# Side chains at a nanobody–nitroreductase interface

The target, a nitroreductase domain-containing protein: MSADSFLQAVRERRSIYAIGGESPVSDDRIVEIVKEAVKHTPSAFNSQSARVLVLLGEQHHKLWDIAKEILRAIVKEDRFAATEQKLDSFRSGHGSVVFFEDLSVIEGLQAQFPSYQDHFPNWSQQSNGMLQYVIWTALESEGLGASLQHYNPLIDEKVKSTWNLPESWKLIAQMPFGKPTAPAGDKEFKPVDERVKVAK

The starting nanobody, numbered sequentially rather than by an antibody scheme: QVQLQESGGGLVQPGGSLRLSCAASGDIRLAYEMGWYRQSPGKQRELVATINHLGIKSHVYSVKGRFTISRENAKNAWYLQMNSLKPEDTGVYYCHALYVPDLESWGQGTQVTVSS

A model of the two together, with the target as the first chain:
Amino acid sequence: MSADSFLQAVRERRSIYAIGGESPVSDDRIVEIVKEAVKHTPSAFNSQSARVLVLLGEQHHKLWDIAKEILRAIVKEDRFAATEQKLDSFRSGHGSVVFFEDLSVIEGLQAQFPSYQDHFPNWSQQSNGMLQYVIWTALESEGLGASLQHYNPLIDEKVKSTWNLPESWKLIAQMPFGKPTAPAGDKEFKPVDERVKVAK
Amino acid sequence: QVQLQESGGGLVQPGGSLRLSCAASGDIRLAYEMGWYRQSPGKQRELVATINHLGIKSHVYSVKGRFTISRENAKNAWYLQMNSLKPEDTGVYYCHALYVPDLESWGQGTQVTVSS
């Protein structure tokens, strides 16, 4: 088996902000992809500290309505229209994947391995980033478009109360997804040979 | 609207230390990122250091190892410890809080002067 098919998916994954409510795959397939990614994405000390909430249909709309309501109360009136347009564009998608780290797991490792205690938060973020990338790439390989958003920590309390999530879950990112309605823009690459060095 | 107020600036000799404080009127736990910027005479305002809501710190290269950002949620404040100060560190230092791209706050600035 060659890495070429995986690398094709890597090349093709882009930040896709223009998304619609249609989906080329079933909700069951989306959930299957997310579960597979959660199961197999590695983590430092095999902590398996990532937590994921998949929001579909009206629950997806509710997430972005939460963000809109919170921001309406605190963004200046003359600037809110741009914020509202952006949030409405995410709301128009098919669903959202919401990413967390379970701090109780991280705190447990810090207690068990005190000489590494300052490292576990960073390693937790690294493993969550790997999970985000796997899910992003897999969803786009199925014909969805997705982007990463960071309305945390502003929305954290309302998100956790709305879906009855444990207090130990720390919100990391939100990934709205849906059928692409416009392609990603052009991308420029810095010289790769300056970023990769080979020693023999 | 969150109000930010810097304190702790002043005149110090090269090699000396200062500790800047930023007090916020609102809950800093809701901010995505807090930071310090500075503006030297005749130059644009530039980033010095940040700390985000996950506690991850970042310092620009020119201050790494000399300056340390920290925060204290209970006091709604964050700090910049400046050690081994150099004349090129002279400028007005501003604290900054980012909530979302459309919502950020700036302090009024505090003067730091490093001269012999």

All structures and effects described here came from computational prediction, not measurement.

## The loops facing target Pro153 and Thr83

With Tyr32Leu/His53Asn/Leu103Ile, the binder was predicted to bind far less tightly than the starting design, our initial template. Binder Tyr32 had rested on target His150 and Pro153, His53 had hydrogen-bonded to target Asn152, and Leu103 had touched target Ile74. No reliable pose emerged, perhaps because both rings beside Pro153 were gone.

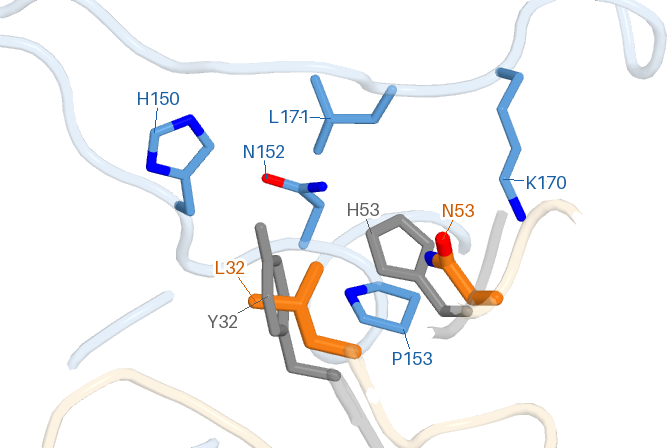
His53Asn and Tyr32Leu near target His150, Asn152 and Pro153, with old side chains gray, new ones orange and target residues blue. Only one of the repeated predictions is pictured each time, with dashes for its possible hydrogen bonds; a bond that most other predictions lack is treated as absent in the text.

Under Leu30Trp/Tyr32Gly/Asp102Gly, the predicted interface became much weaker. Tryptophan added bulk where leucine had only grazed target Pro153 and Leu154, while the glycines removed Tyr32's ring and Asp102's hydrogen bond to target Thr83. The binder's placement was uncertain.

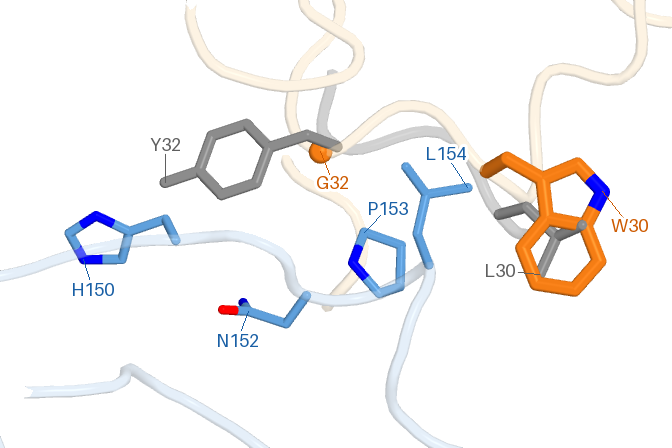
Tyr32Gly and Leu30Trp near target His150, Pro153 and Leu154.

The Leu30Phe/Asp102Gly/Leu103Asn candidate was a far worse predicted binder than the template, again without a dependable pose. It lost the side chain that bonded to target Thr83 and made the partner of target Ile74 polar, plausibly loosening CDR3.

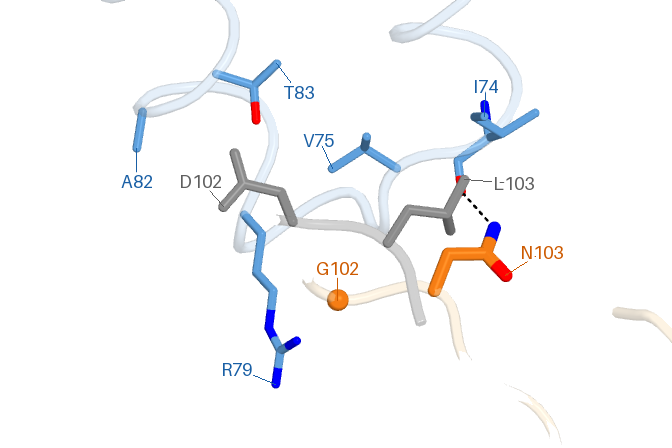
Asp102Gly and Leu103Asn near target Ile74, Val75 and Thr83.

Checked in silico, Leu54Asp/Pro101Gly/Asp102Ser looked like a major downgrade. Binder Leu54 had lain against target Gln125 and Lys170, and aspartate offered less nonpolar surface. Replacing Pro101, which had no lasting contact, may have made CDR3 floppier. No pose was firm enough to check either idea.

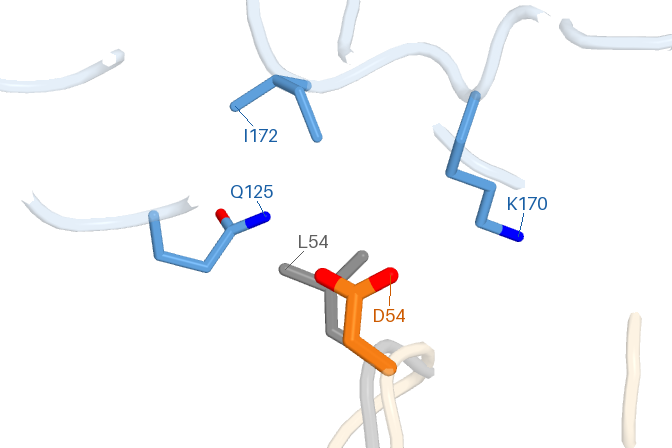
Leu54Asp, overlaid on the earlier design's pose, near target Gln125, Lys170 and Ile172.

With Arg29Phe/His53Arg/Leu54Phe, predicted binding fell sharply and the pose was unresolved. Binder Arg29 had merely brushed target Pro153, but His53 had packed there and bonded to target Asn152. A long, charged arginine might have fitted poorly, although no swap was isolated.

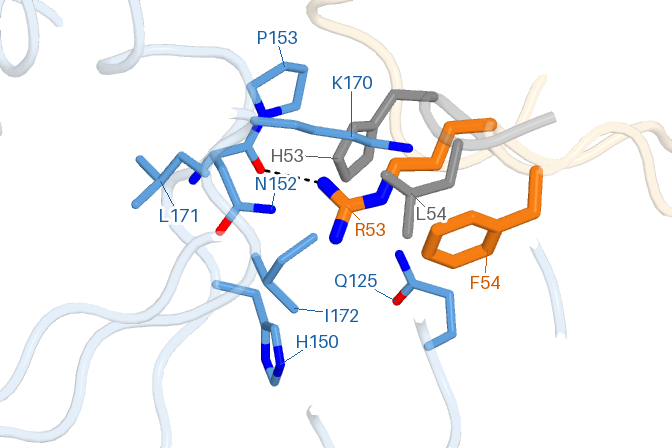
His53Arg and Leu54Phe near target Gln125, Asn152, Pro153 and Lys170.

Under Tyr32Ser/Leu54Ile/Ile56Thr, the modelled interface weakened greatly, leaving no trustworthy pose. Serine was probably too small to cover target His150 and Pro153. The other swaps reshaped the binder's contact with target Gln125, which Ile56 had only skimmed.

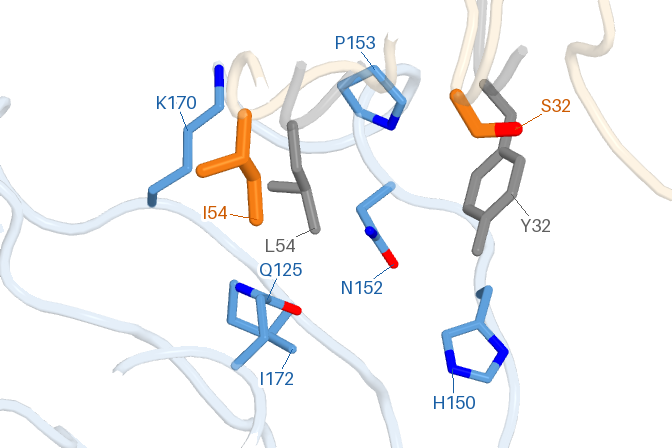
Leu54Ile and Tyr32Ser near target Gln125, His150, Pro153 and Lys170.

Leu30Phe/Asp102Tyr/Leu103Pro made a much poorer predicted binder, also without a settled placement. Tyrosine replaced the small acid that bonded to target Thr83, and proline may have distorted the loop beside target Ile74. The starting design remained the template.

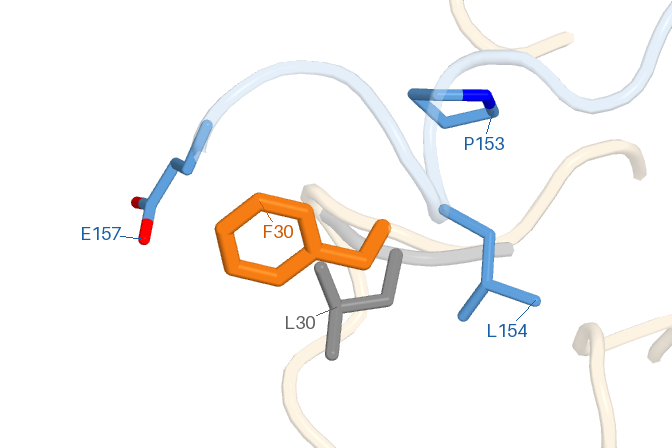
Leu30Phe, overlaid on the earlier design's pose, near target Pro153, Leu154 and Glu157.

## CDR2 and its neighbors, around target Gln125

In silico, Leu54Phe/Asp102Glu looked like an upgrade and became the template. Binder Phe54 kept target Gln125 and Lys170 and also reached Ile172, suggesting that a ring suited this partly nonpolar patch. Glu102 preserved the hydrogen bond to target Thr83, and binder Tyr32 gained packing on target Asn152. Phe54 had appeared in an earlier, poorly scoring combination, so a swap's companions evidently mattered.

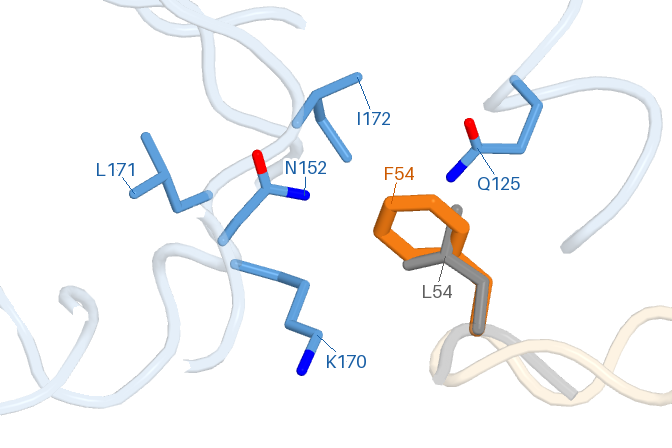
Leu54Phe near target Gln125, Lys170 and Ile172.

With Tyr32His/Ile56Leu, the binder was predicted to bind about as tightly, and the template stayed. His32 traded tyrosine's packing for a hydrogen bond to the backbone of target Asn152, while Leu56 settled against target Pro121, Asn122 and Gln125. Gains and losses may have cancelled.

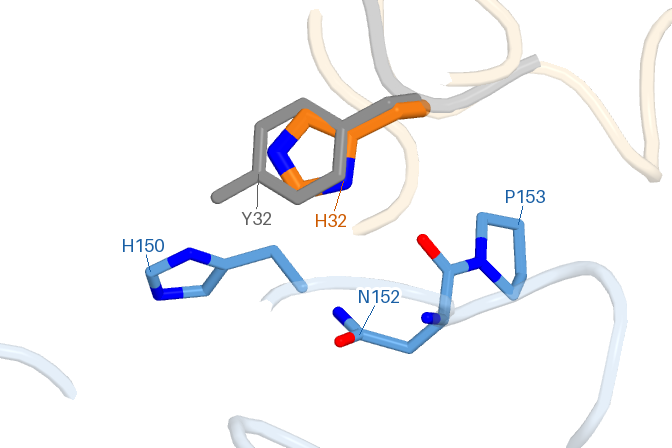
Tyr32His near target His150, Asn152 and Pro153.

## CDR1 and CDR3, around target Tyr151 and Ile74

Under Ala31Leu/Met34Leu/Val100Thr, the predicted interface became stronger, and this candidate took over as template. Binder position 31 still only grazed target Pro153, and 34 made no steady contact. Thr100, similar in shape to valine but more polar, kept target Tyr151 and lost Leu71. Binder Tyr99 gained target Ile74 as Leu103 left it, and binder Gln1 left target Lys76. These shifts did not clearly explain the gain.

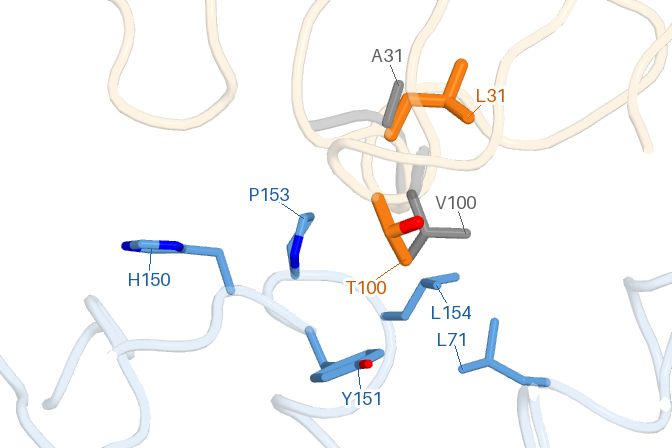
Val100Thr and Ala31Leu near target Leu71, Tyr151 and Pro153.

The Ile56Trp/Pro101Arg/Glu102Asp candidate was a better predicted binder and was carried forward. Trp56 lay on target Gln125 as isoleucine had, possibly covering it more broadly. Arg101 brushed target Tyr17, whereas proline had brushed His150. Glu102 had by now formed a salt bridge with target Lys86, which the restored aspartate kept. No swap could be credited alone.

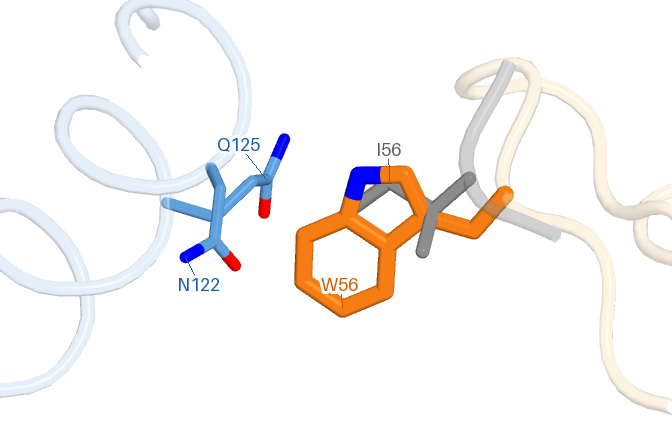
Ile56Trp near target Asn122 and Gln125.

Checked computationally, Leu30Ile/Arg101His/Leu103Met was a large downgrade. Yet Ile30 packed on target Leu154, which leucine had barely reached, and Met103 retained the template's contacts with target Ile74 and Val75. His101 grazed target Gln149 instead of Tyr17. The contacts left so large a loss unexplained.

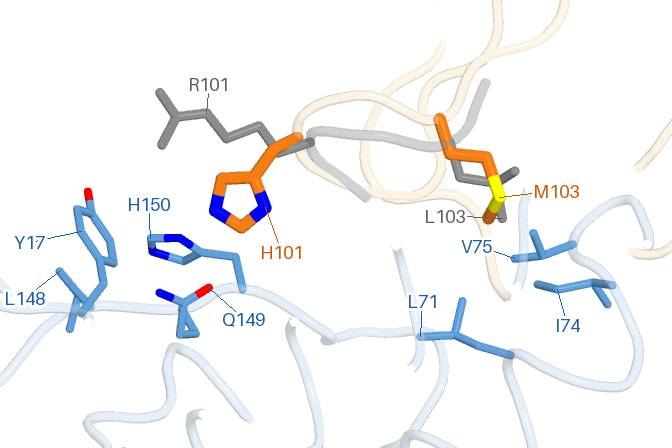
Leu103Met and Arg101His near target Tyr17, Ile74, Val75 and Gln149.

## The target's Lys170–Ile172 strand and Ile74 helix

With Arg29Lys/Phe54Pro/Arg101Tyr, the binder was expected to bind far less tightly. Pro54 kept only target Gln125, giving up Lys170 and Ile172, probably because its small ring could not reach the strand. Binder Tyr32 also lost target Asn152. Positions 29 and 101 remained marginal contacts.

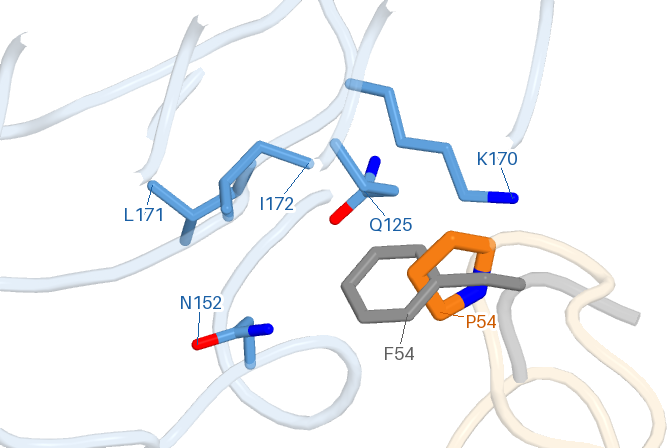
Phe54Pro near target Gln125, Lys170 and Ile172.

Under Leu31Ala/Phe54Leu/Trp56Ile, which restored three starting residues, the modelled interface became weaker. All three kept their target partners, including Ile172 for Leu54, so reaching that residue did not require a ring. However, binder Tyr99 lost target Ile74 and Leu103 lost target Val75. The larger side chains may together have seated the binder better.

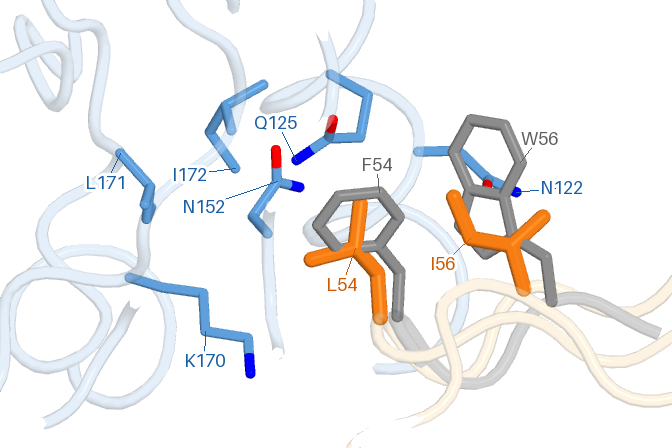
Phe54Leu and Trp56Ile near target Gln125, Lys170 and Ile172.

Leu30Asn/Leu31Val/Tyr99Phe gave a far worse predicted binder than the template. Asn30 packed on target Leu154 and Val31 still grazed Pro153, but Phe99 left target Ile74, and binder Tyr32 left target Asn152. Tyrosine's hydroxyl might have helped position its ring, though the CDR1 swaps could equally have been responsible.

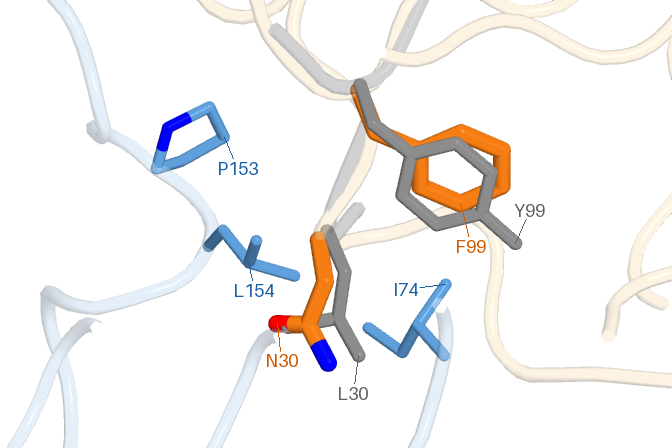
Leu30Asn and Tyr99Phe near target Ile74, Pro153 and Leu154.

In silico, Trp56Leu/Arg101Met/Leu103Asp looked like a downgrade despite new contacts. Leu56 kept target Gln125, Met101 packed on target His150, and binder Gln1 regained target Lys76. Asp103 held target Val75 and formed a salt bridge with Arg79, but lost Ile74. An exposed ion pair may not have repaid the lost hydrophobic packing.

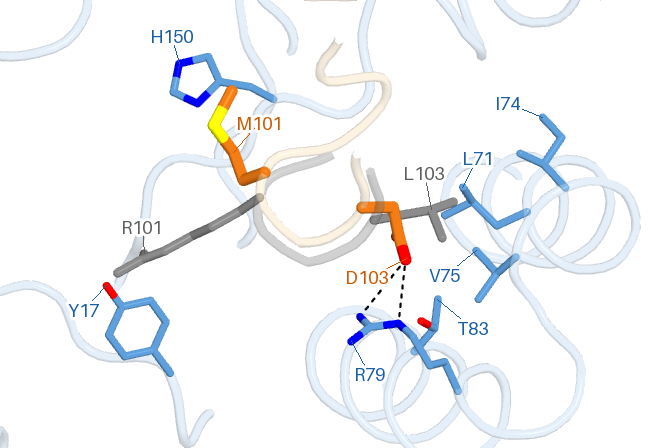
Leu103Asp and Arg101Met near target Ile74, Val75, Arg79 and His150.

With Tyr99Gln/Asp102Gly, predicted binding dropped steeply and no credible pose remained. The swaps removed both the ring on target Ile74 and the charge paired with target Lys86, probably depriving CDR3 of two supports.

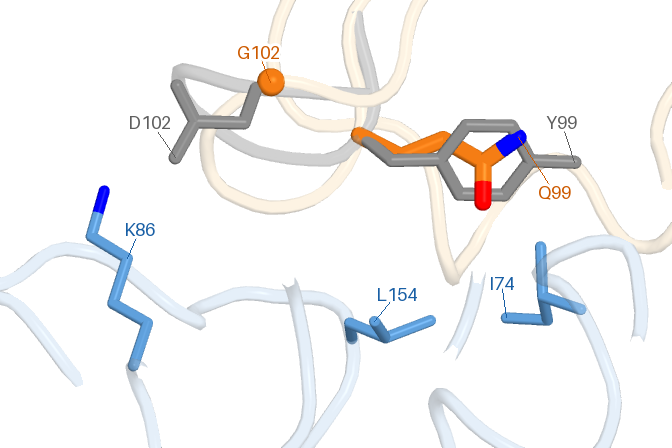
Tyr99Gln and Asp102Gly, overlaid on the earlier design's pose, near target Ile74 and Lys86.

Under Arg29Asn/Phe54Trp/Tyr99Trp, the computed interface became weaker. Asn29 still skimmed target Pro153, Trp54 kept phenylalanine's partners, and Trp99 added target Leu154 to Ile74. However, binder Tyr32 and His53 both stopped packing on target Asn152, as though the larger rings had nudged the binder aside.

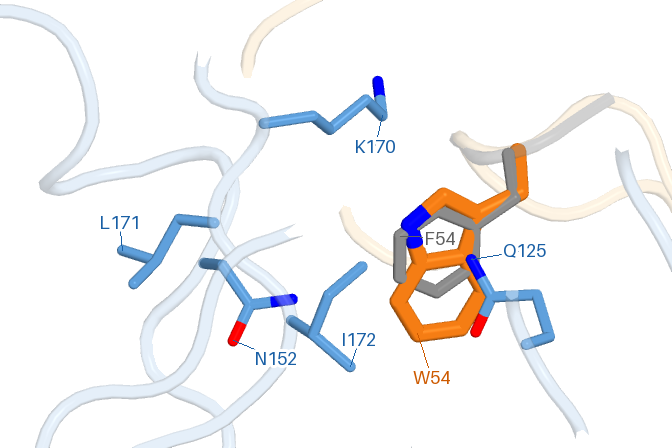
Phe54Trp near target Gln125, Asn152, Lys170 and Ile172.

## The whole interface

The best design was the Ile56Trp/Pro101Arg/Glu102Asp candidate, predicted to bind far better than the start, with a confidently modelled interface. Its net changes were Ala31Leu/Met34Leu/Leu54Phe/Ile56Trp/Val100Thr/Pro101Arg.

Its sequence: QVQLQESGGGLVQPGGSLRLSCAASGDIRLLYELGWYRQSPGKQRELVATINHFGWKSHVYSVKGRFTISRENAKNAWYLQMNSLKPEDTGVYYCHALYTRDLESWGQGTQVTVSS

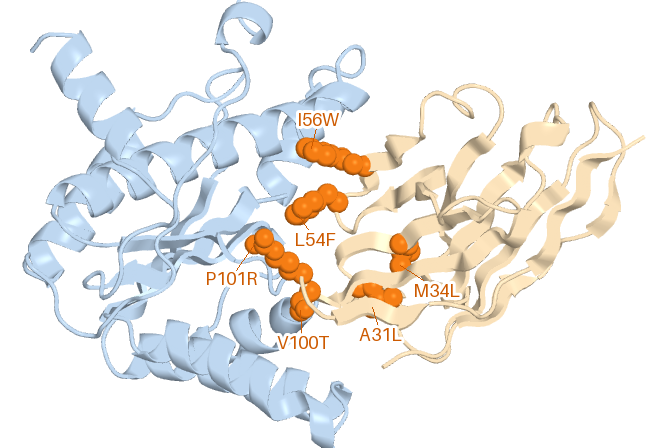
The final complex, with the target pale blue, the binder pale orange and side chains differing from the start as orange spheres.

Because swaps came in groups, the preferences at single positions remained inferences. The predictions favored rings at binder 32 and 53, against the target's His150–Pro153 loop, with His53 hydrogen-bonding to Asn152. They favored phenylalanine at 54 across target Gln125, Lys170 and Ile172, with tryptophan at 56 on Gln125. In CDR3, they favored Tyr99 and a hydrophobic Leu103 on target Ile74, which binder Gln1 also contacted, a compact Thr100 on target Tyr151, and an acid at 102 facing target Lys86.

The predictions disfavored every combination that removed the acid at 102, the ring at 32 or the tyrosine at 99, or that put proline or aspartate at 54 or 103. Nor did they reward extra bulk or a new salt bridge when packing on target Asn152 or Ile74 was lost along the way.